Side-chain changes in a minibinder against a bacterial calcium-binding protein

The target was a calcium-binding protein from bacteria. Its modelled site lay mainly on strands and loops, where a hydrophobic patch adjoined polar and charged side chains.

Target sequence: MSRSKRATIDALIAEATVDCYNDSECVTGFYTMLEDNLAVPFRTAVLGVDVTVTGVDLGVDDQITAVCTRDRAKQRVPVLDLPLPTPPPDGVQWIDAYRHWLRGM

Starting binder, 75 residues: SKLDELINDLRTAPPSERFKVQQIVLEQLDAGGFSDEEIERVREVMLEVVEKNPSMRGMKLIVEMRFEEIRRKRR

Predicted starting complex, target first:
């Protein structure tokens, strides 16, 4: 990752985690940024299954998930495992920031 | 065997690699060369991984739908 790209990611991490005092609060911060900024709905394929992503949710284990629907069934896919379409929806920089924050932990 | 390698990869993948390993295994199944019995064995293991790992608990139906599609195409 280039220095310019890393600097951008670090700024997003700082914004998402402002005023957080523990890891759970930081995860909630990233969830809030995704809930506010990830443009839904959008379509993608998960393990070869076409789904519509309708939002994000925060699970009881502090895992941010994408809410994926198909045929009236709802599935929650970890947002870090979510394949992104081309072009990606607005807001995916917050997924990238969340990924880098987790790897740095 | 190649089947044994896929099964071992599914069962031993660390949390950060589990989804990627499932994608790779499905790509290997799509490439062909496996019997219906071998595909069913991979399905069973993939569902085992999903059920045993909290980070994947929401993926059960997606895995089931994918294998129903695989079976349909082979009939």
């Amino acid at each position: 990752m280039s220095r310019s790209k890393r600097a951008t990611i670090d700024a997003l991490i700082a914004e998402a985690t402002v005023d957080c005092y523990n890891d759970s609060e930081c995860v909630t911060g990233f969830y809030t940024m995704l809930e506010d900024n990830l443009a839904v709905p959008f379509r993608t394929a998960v393990l070869g299954v076409d789904v519509t992503v309708t939002g994000v949710d925060l699970g009881v284990d502090d895992q941010i998930t994408a809410v994926c629907t198909r045929d009236r069934a709802k599935q929650r896919v970890p947002v870090l495992d979510l394949p992104l379409p081309t072009p990606p929806p607005d807001g995916v920089q917050w997924i990238d920031a969340y990924r880098h924050w987790l790897r740095g932990m | 065997s190649k089947l044994d390698e896929l099964i071992n990869d599914l069962r031993t993948a660390p949390p950060s690699e589990r989804f990627k390993v499932q994608q790779i295994v499905l790509e290997q199944l799509d490439a062909g060369g496996f019997s219906d019995e071998e595909i069913e064995r991979v399905r069973e293991v993939m569902l085992e991984v999903v059920e045993k790992n909290p980070s994947m608990r929401g993926m059960k139906l997606i895995v089931e739908m994918r294998f129903e599609e695989i079976r349909r195409k082979r009939r």

All structures and outcomes were computed rather than measured, so every effect on binding is a prediction. Each step changed the binder and was compared with the reference, the best design up to that point.

Step 1 put valine in place of Leu26, a helix 2 residue resting against target Leu47. Predicted binding was essentially unchanged, and leucine was kept. The shorter valine hardly reached Leu47, suggesting that this contact contributed little.

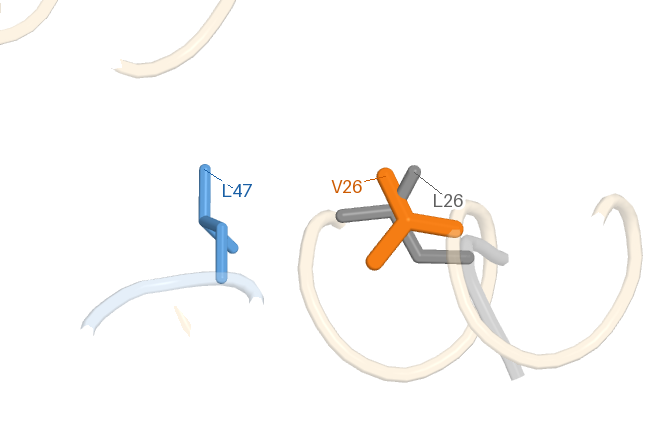
Valine (orange) in place of binder Leu26 (gray), with target Leu47 (blue). Dashes in these pictures mark polar contacts in a single prediction; a bond that most other predictions lack is treated as absent in the text.

Step 2 combined phenylalanine in place of Leu26, aspartate in place of Leu61 and leucine in place of Ile62. In helix 4, Leu61 had packed against target Gln75 and made a backbone hydrogen bond to it, while Ile62 had touched target Val46, Leu47, Val49 and Gln75. The design ranked lower. It could not be placed reliably on the target, so contacts offered no explanation.

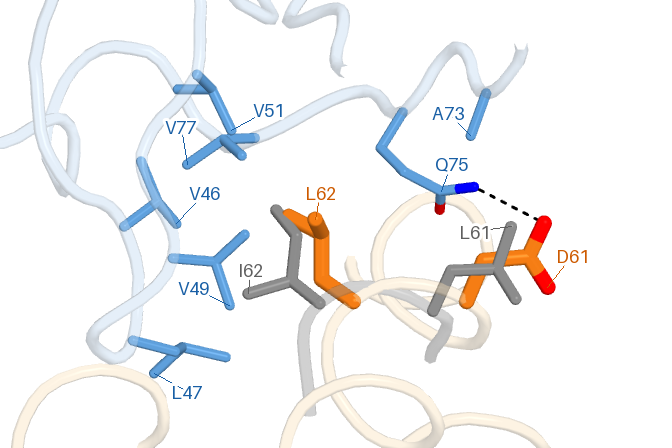
Leucine and aspartate in place of binder Ile62 and Leu61, with target residues including Val46, Leu47, Val49 and Gln75.

Step 3 put proline in place of Lys60, which grazed target Gln75 from the start of helix 4. The modelled interaction got weaker. Proline made the same marginal contact, leaving the loss unexplained.

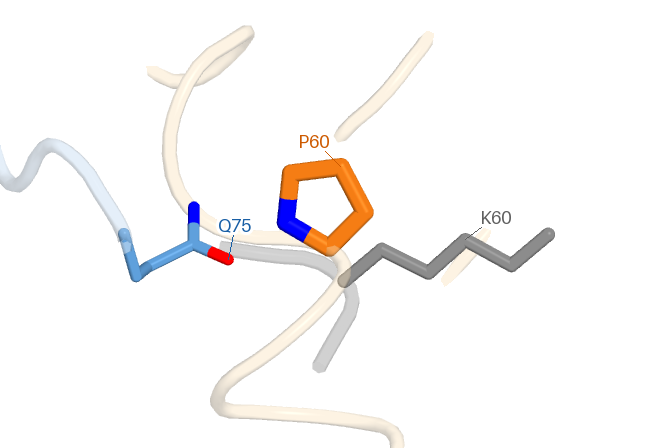
Proline in place of binder Lys60, with target Gln75.

Step 4 put methionine in place of Gln22, a helix 2 residue that scarcely reached target Leu47. Predicted binding improved, and this design became the reference. Met22 packed against Leu47, plausibly because a flexible nonpolar chain suits leucine better than an amide does. Elsewhere, binder Gly58 gained a backbone-to-backbone hydrogen bond with target Arg76, and binder Gln23 lost its packing against Leu47.

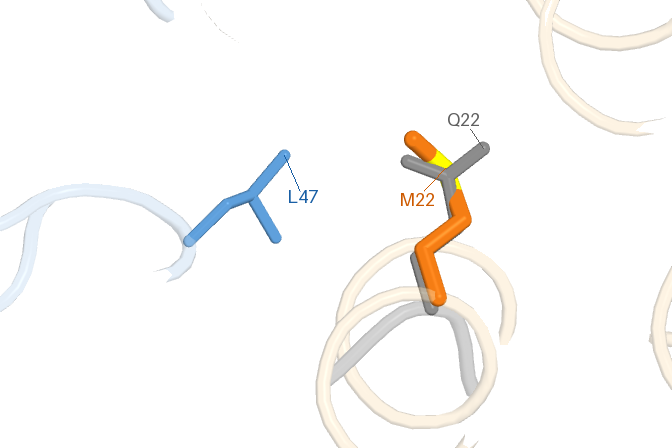
Methionine in place of binder Gln22, with target Leu47.

Step 5 introduced glutamine in place of Gly58, the loop residue bonded to the backbone of target Arg76. This variant ranked lower. Glutamine touched and hydrogen-bonded to Arg76, but the bond between backbones was gone, perhaps because it needed glycine's conformational freedom.

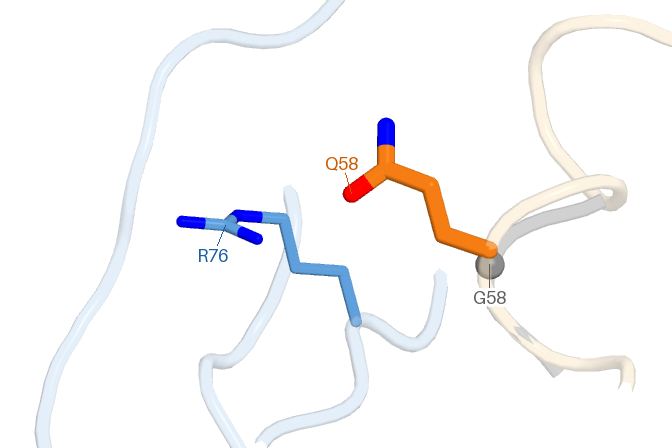
Glutamine in place of binder Gly58, with target Arg76.

Step 6 put isoleucine in place of both Phe19 and Lys60, and phenylalanine in place of Leu26. Phe19, in helix 2, had covered target Val46, Leu47 and Asp81, while Leu26 had touched Leu47 and Lys60 had brushed target Gln75. Predicted binding was reduced. Ile19 retained only Asp81, the other two positions kept their contacts, and binder Glu69 lost a salt bridge with target Arg70. Removing the broad aromatic ring may have mattered, but that change was not isolated.

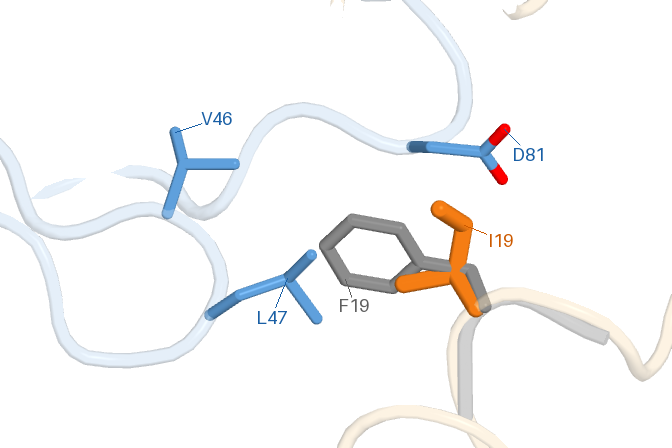
Isoleucine in place of binder Phe19, with target Val46, Leu47 and Asp81.

Step 7 again put valine in place of Leu26, which still lay against target Leu47 in the Met22 design. The ranking was about the same, and the reference stood. Valine again largely gave up that contact, while binder Phe19 gained one with target Pro83.

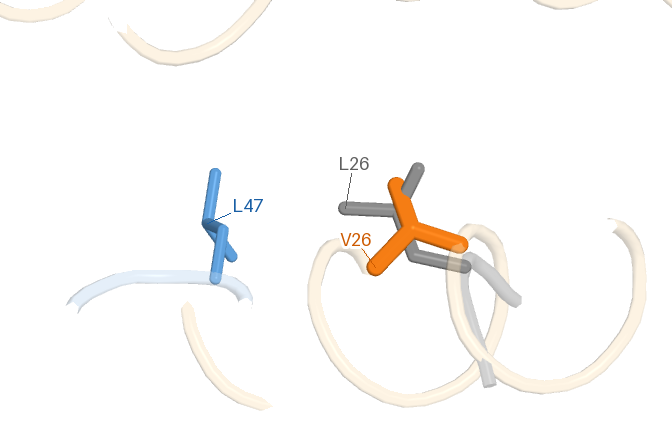
Valine in place of binder Leu26, with target Leu47.

Step 8 combined isoleucine in place of Arg18, valine in place of Leu26 and proline in place of Lys60. Arg18, in helix 2, had no persistent target contact, Leu26 met target Leu47, and Lys60 skimmed target Gln75. The design ranked higher, and all three changes entered the reference. Ile18 also lacked a lasting contact, and Val26 and Pro60 touched only lightly, but binder Met56 now packed against target Pro78. Alone, valine had been neutral and proline unfavorable in the starting design, while Ile18 was never tested separately, so the gain could be assigned only to the combination.

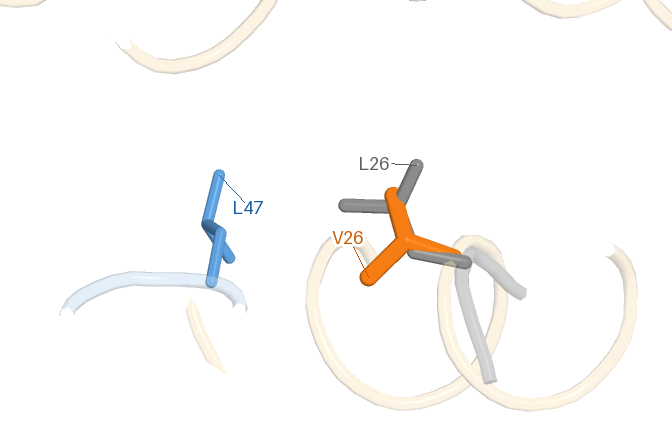
Valine in place of binder Leu26, shown with target Leu47.

Step 9 put phenylalanine in place of Met22, serine in place of Leu61 and histidine in place of Arg66. Met22 and Leu61 had contacted target Leu47 and Gln75, respectively. Arg66, in helix 4, had hydrogen-bonded to the Leu47 backbone and lain against target Gly48 and Val49. Predicted binding was greatly reduced. No dependable bound arrangement emerged, and no single change could be blamed.

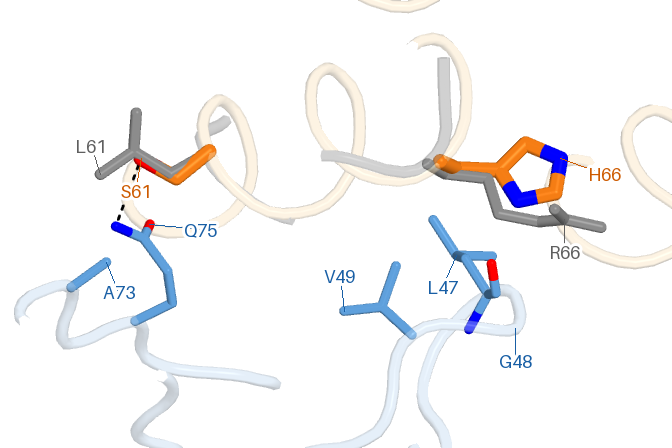
Histidine and serine in place of binder Arg66 and Leu61, with target Leu47, Gly48, Val49, Ala73 and Gln75.

Step 10 introduced glutamate in place of Gly58, lysine in place of Ile62 and tryptophan in place of Met65. Gly58 had bonded to target Arg76, Ile62 had sat on the hydrophobic patch, and Met65, in helix 4, had touched target Val49 and Arg70. The variant ranked far lower, and its placement was uncertain. A charge facing nonpolar residues was one possible cause among several.

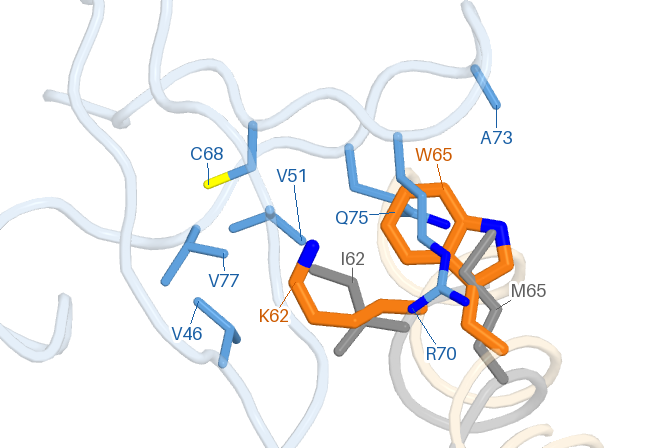
Lysine and tryptophan in place of binder Ile62 and Met65, with target residues including Val46, Arg70, Gln75 and Val77.

Step 11 put glutamine in place of Gly58, leucine in place of Ile62 and asparagine in place of Arg66. The first had paired with target Arg76, and the other two with the region around target Leu47. The modelled interaction got much weaker. Gln58 lost the backbone bond and Leu62 lost Leu47, although Asn66 kept a hydrogen bond to the Leu47 backbone and binder Gln23 added one. Binder Met56 and Met59 lost their packing against target Pro78 and Val77, respectively, suggesting a displaced binder loop.

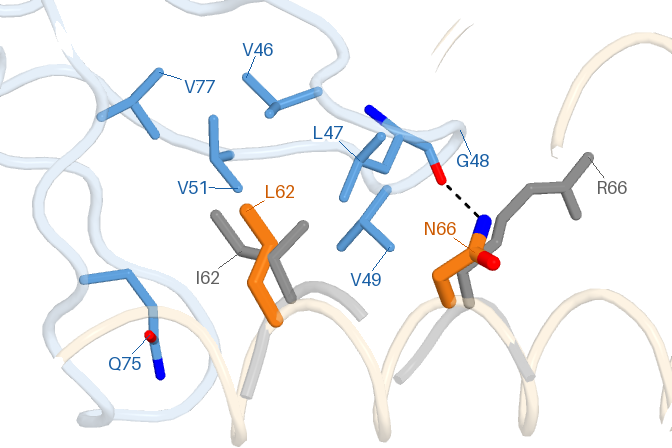
Leucine and asparagine in place of binder Ile62 and Arg66, with target residues including Val46, Leu47, Gly48, Val49 and Gln75.

Step 12 put glutamate in place of Met65, which lay against target Val49 and Arg70. Predicted binding stayed about level, and methionine was retained. Glutamate kept both contacts and added a salt bridge with Arg70, while binder Ile62 gained target Val51 and binder Arg66 lost target Gly48. The cost of stripping water from the charges may have offset their attraction.

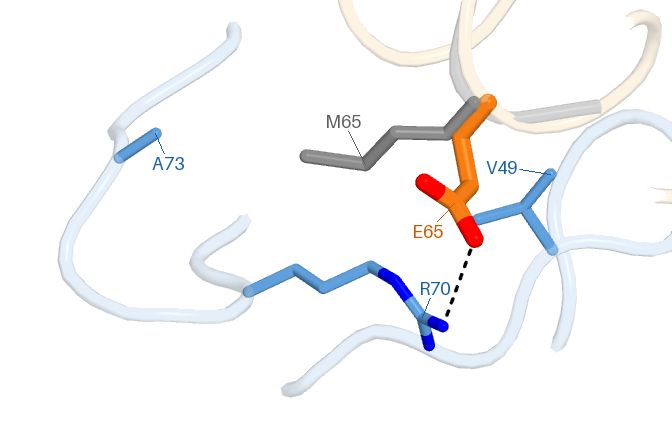
Glutamate in place of binder Met65, with target Val49, Arg70 and Ala73.

Step 13 tested glutamate alone in place of Gly58, the backbone partner of target Arg76. Predicted binding was sharply reduced. Glutamate formed a salt bridge with Arg76 and a backbone hydrogen bond to target Gln75, but, like glutamine, lost the backbone pairing with Arg76. Loop geometry apparently mattered more than complementary charge.

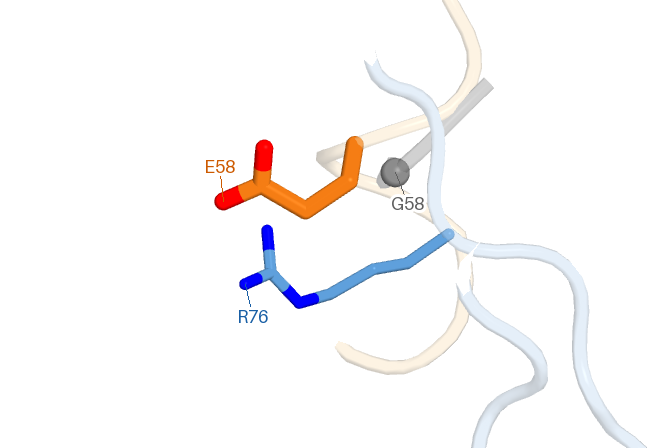
Glutamate in place of binder Gly58, with target Arg76.

Step 14 put glutamine in place of Leu61, which packed against target Gln75 and made a backbone hydrogen bond to it. The design ranked much lower. Glutamine preserved both interactions and added a hydrogen bond, while binder Met56 lost target Pro78. These contacts did not readily explain so large a drop, though leucine's nonpolar surface may have been important.

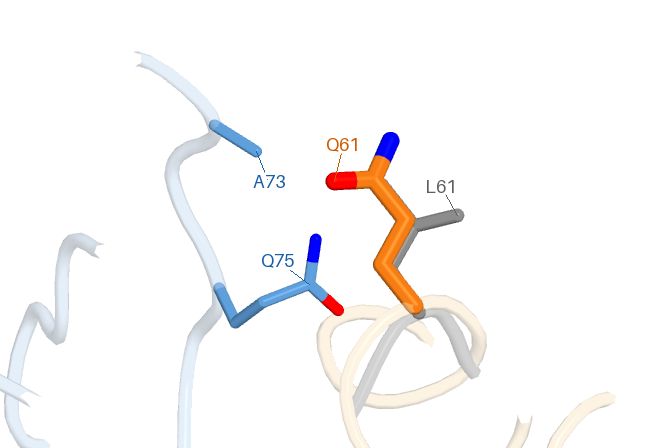
Glutamine in place of binder Leu61, with target Ala73 and Gln75.

Step 15 combined phenylalanine in place of Ser55, valine in place of Pro60 and methionine in place of Arg66. The loop residue Ser55 had brushed target Gln63 and Pro78, Pro60 had grazed target Gln75, and Arg66 had bonded to the backbone of target Leu47. The modelled interaction became far weaker. Phe55 and Val60 gained backbone hydrogen bonds to Gln63 and Gln75, respectively, whereas Met66 touched Leu47 without a hydrogen bond. Binder Val26 gained packing against Leu47 and binder Ile62 lost it. The losses around Leu47 or the bulk at position 55 could have contributed.

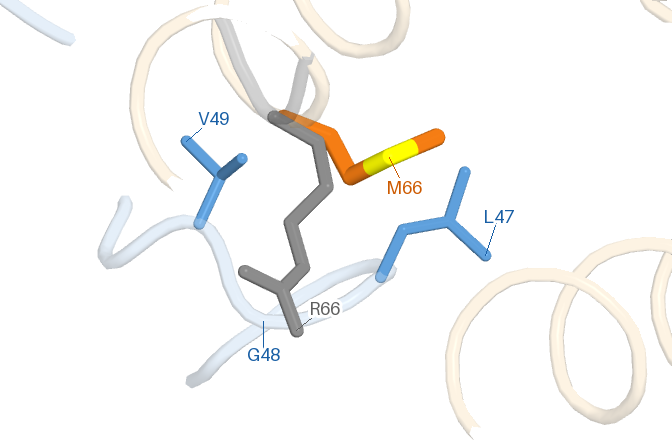
Methionine in place of binder Arg66, with target Leu47, Gly48 and Val49.

Step 16 put glutamate in place of Ser55, which lightly touched target Gln63 and Pro78. Predicted binding was greatly reduced. Glutamate packed against Gln63 and made a backbone hydrogen bond to it, and binder Gln23 regained target Leu47. The added contacts did not explain the result, although this loop position may favor a small residue.

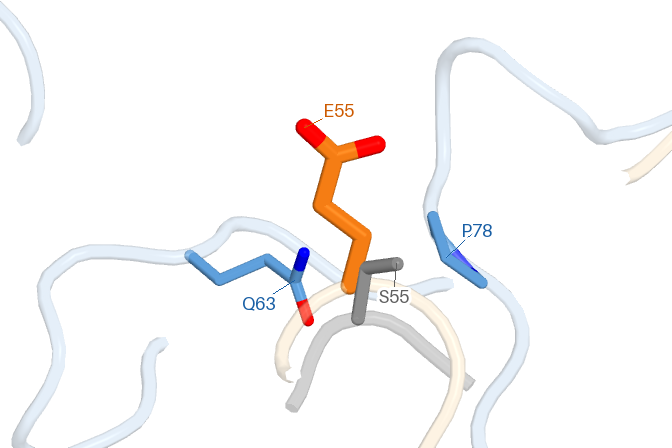
Glutamate in place of binder Ser55, with target Gln63 and Pro78.

The best design came from step 8 and carried Ile18, Met22, Val26 and Pro60. It ranked far higher than the start, with a confidently predicted interface.

Final binder: SKLDELINDLRTAPPSEIFKVMQIVVEQLDAGGFSDEEIERVREVMLEVVEKNPSMRGMPLIVEMRFEEIRRKRR

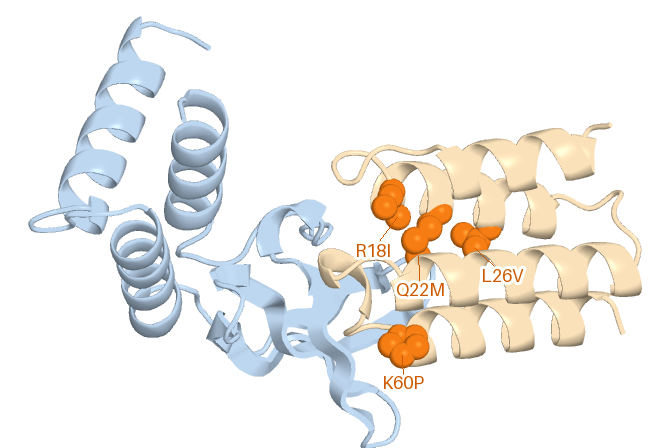
The final complex, with the target pale blue, the binder pale orange and side chains that differ from the start as orange spheres.

Overall, the predictions favored nonpolar cover for target Val46, Leu47, Val49, Val77 and Pro78, supplied by binder Phe19, Met22, Met56, Met59 and Ile62. They also favored binder glycine at 58 for backbone pairing with target Arg76, leucine at 61 against target Gln75, and a small serine at 55. Binder Arg66 bonded to the backbone of target Leu47 and binder Glu69 paired with target Arg70, although neither was tested alone, nor were Phe19, Met56, Met59 and Ile62. Binder position 26 accepted leucine or valine, and position 65 methionine or glutamate. The predictions argued against glutamine or glutamate at 58, a polar replacement at 61 and glutamate at 55, even where these added hydrogen bonds or a salt bridge.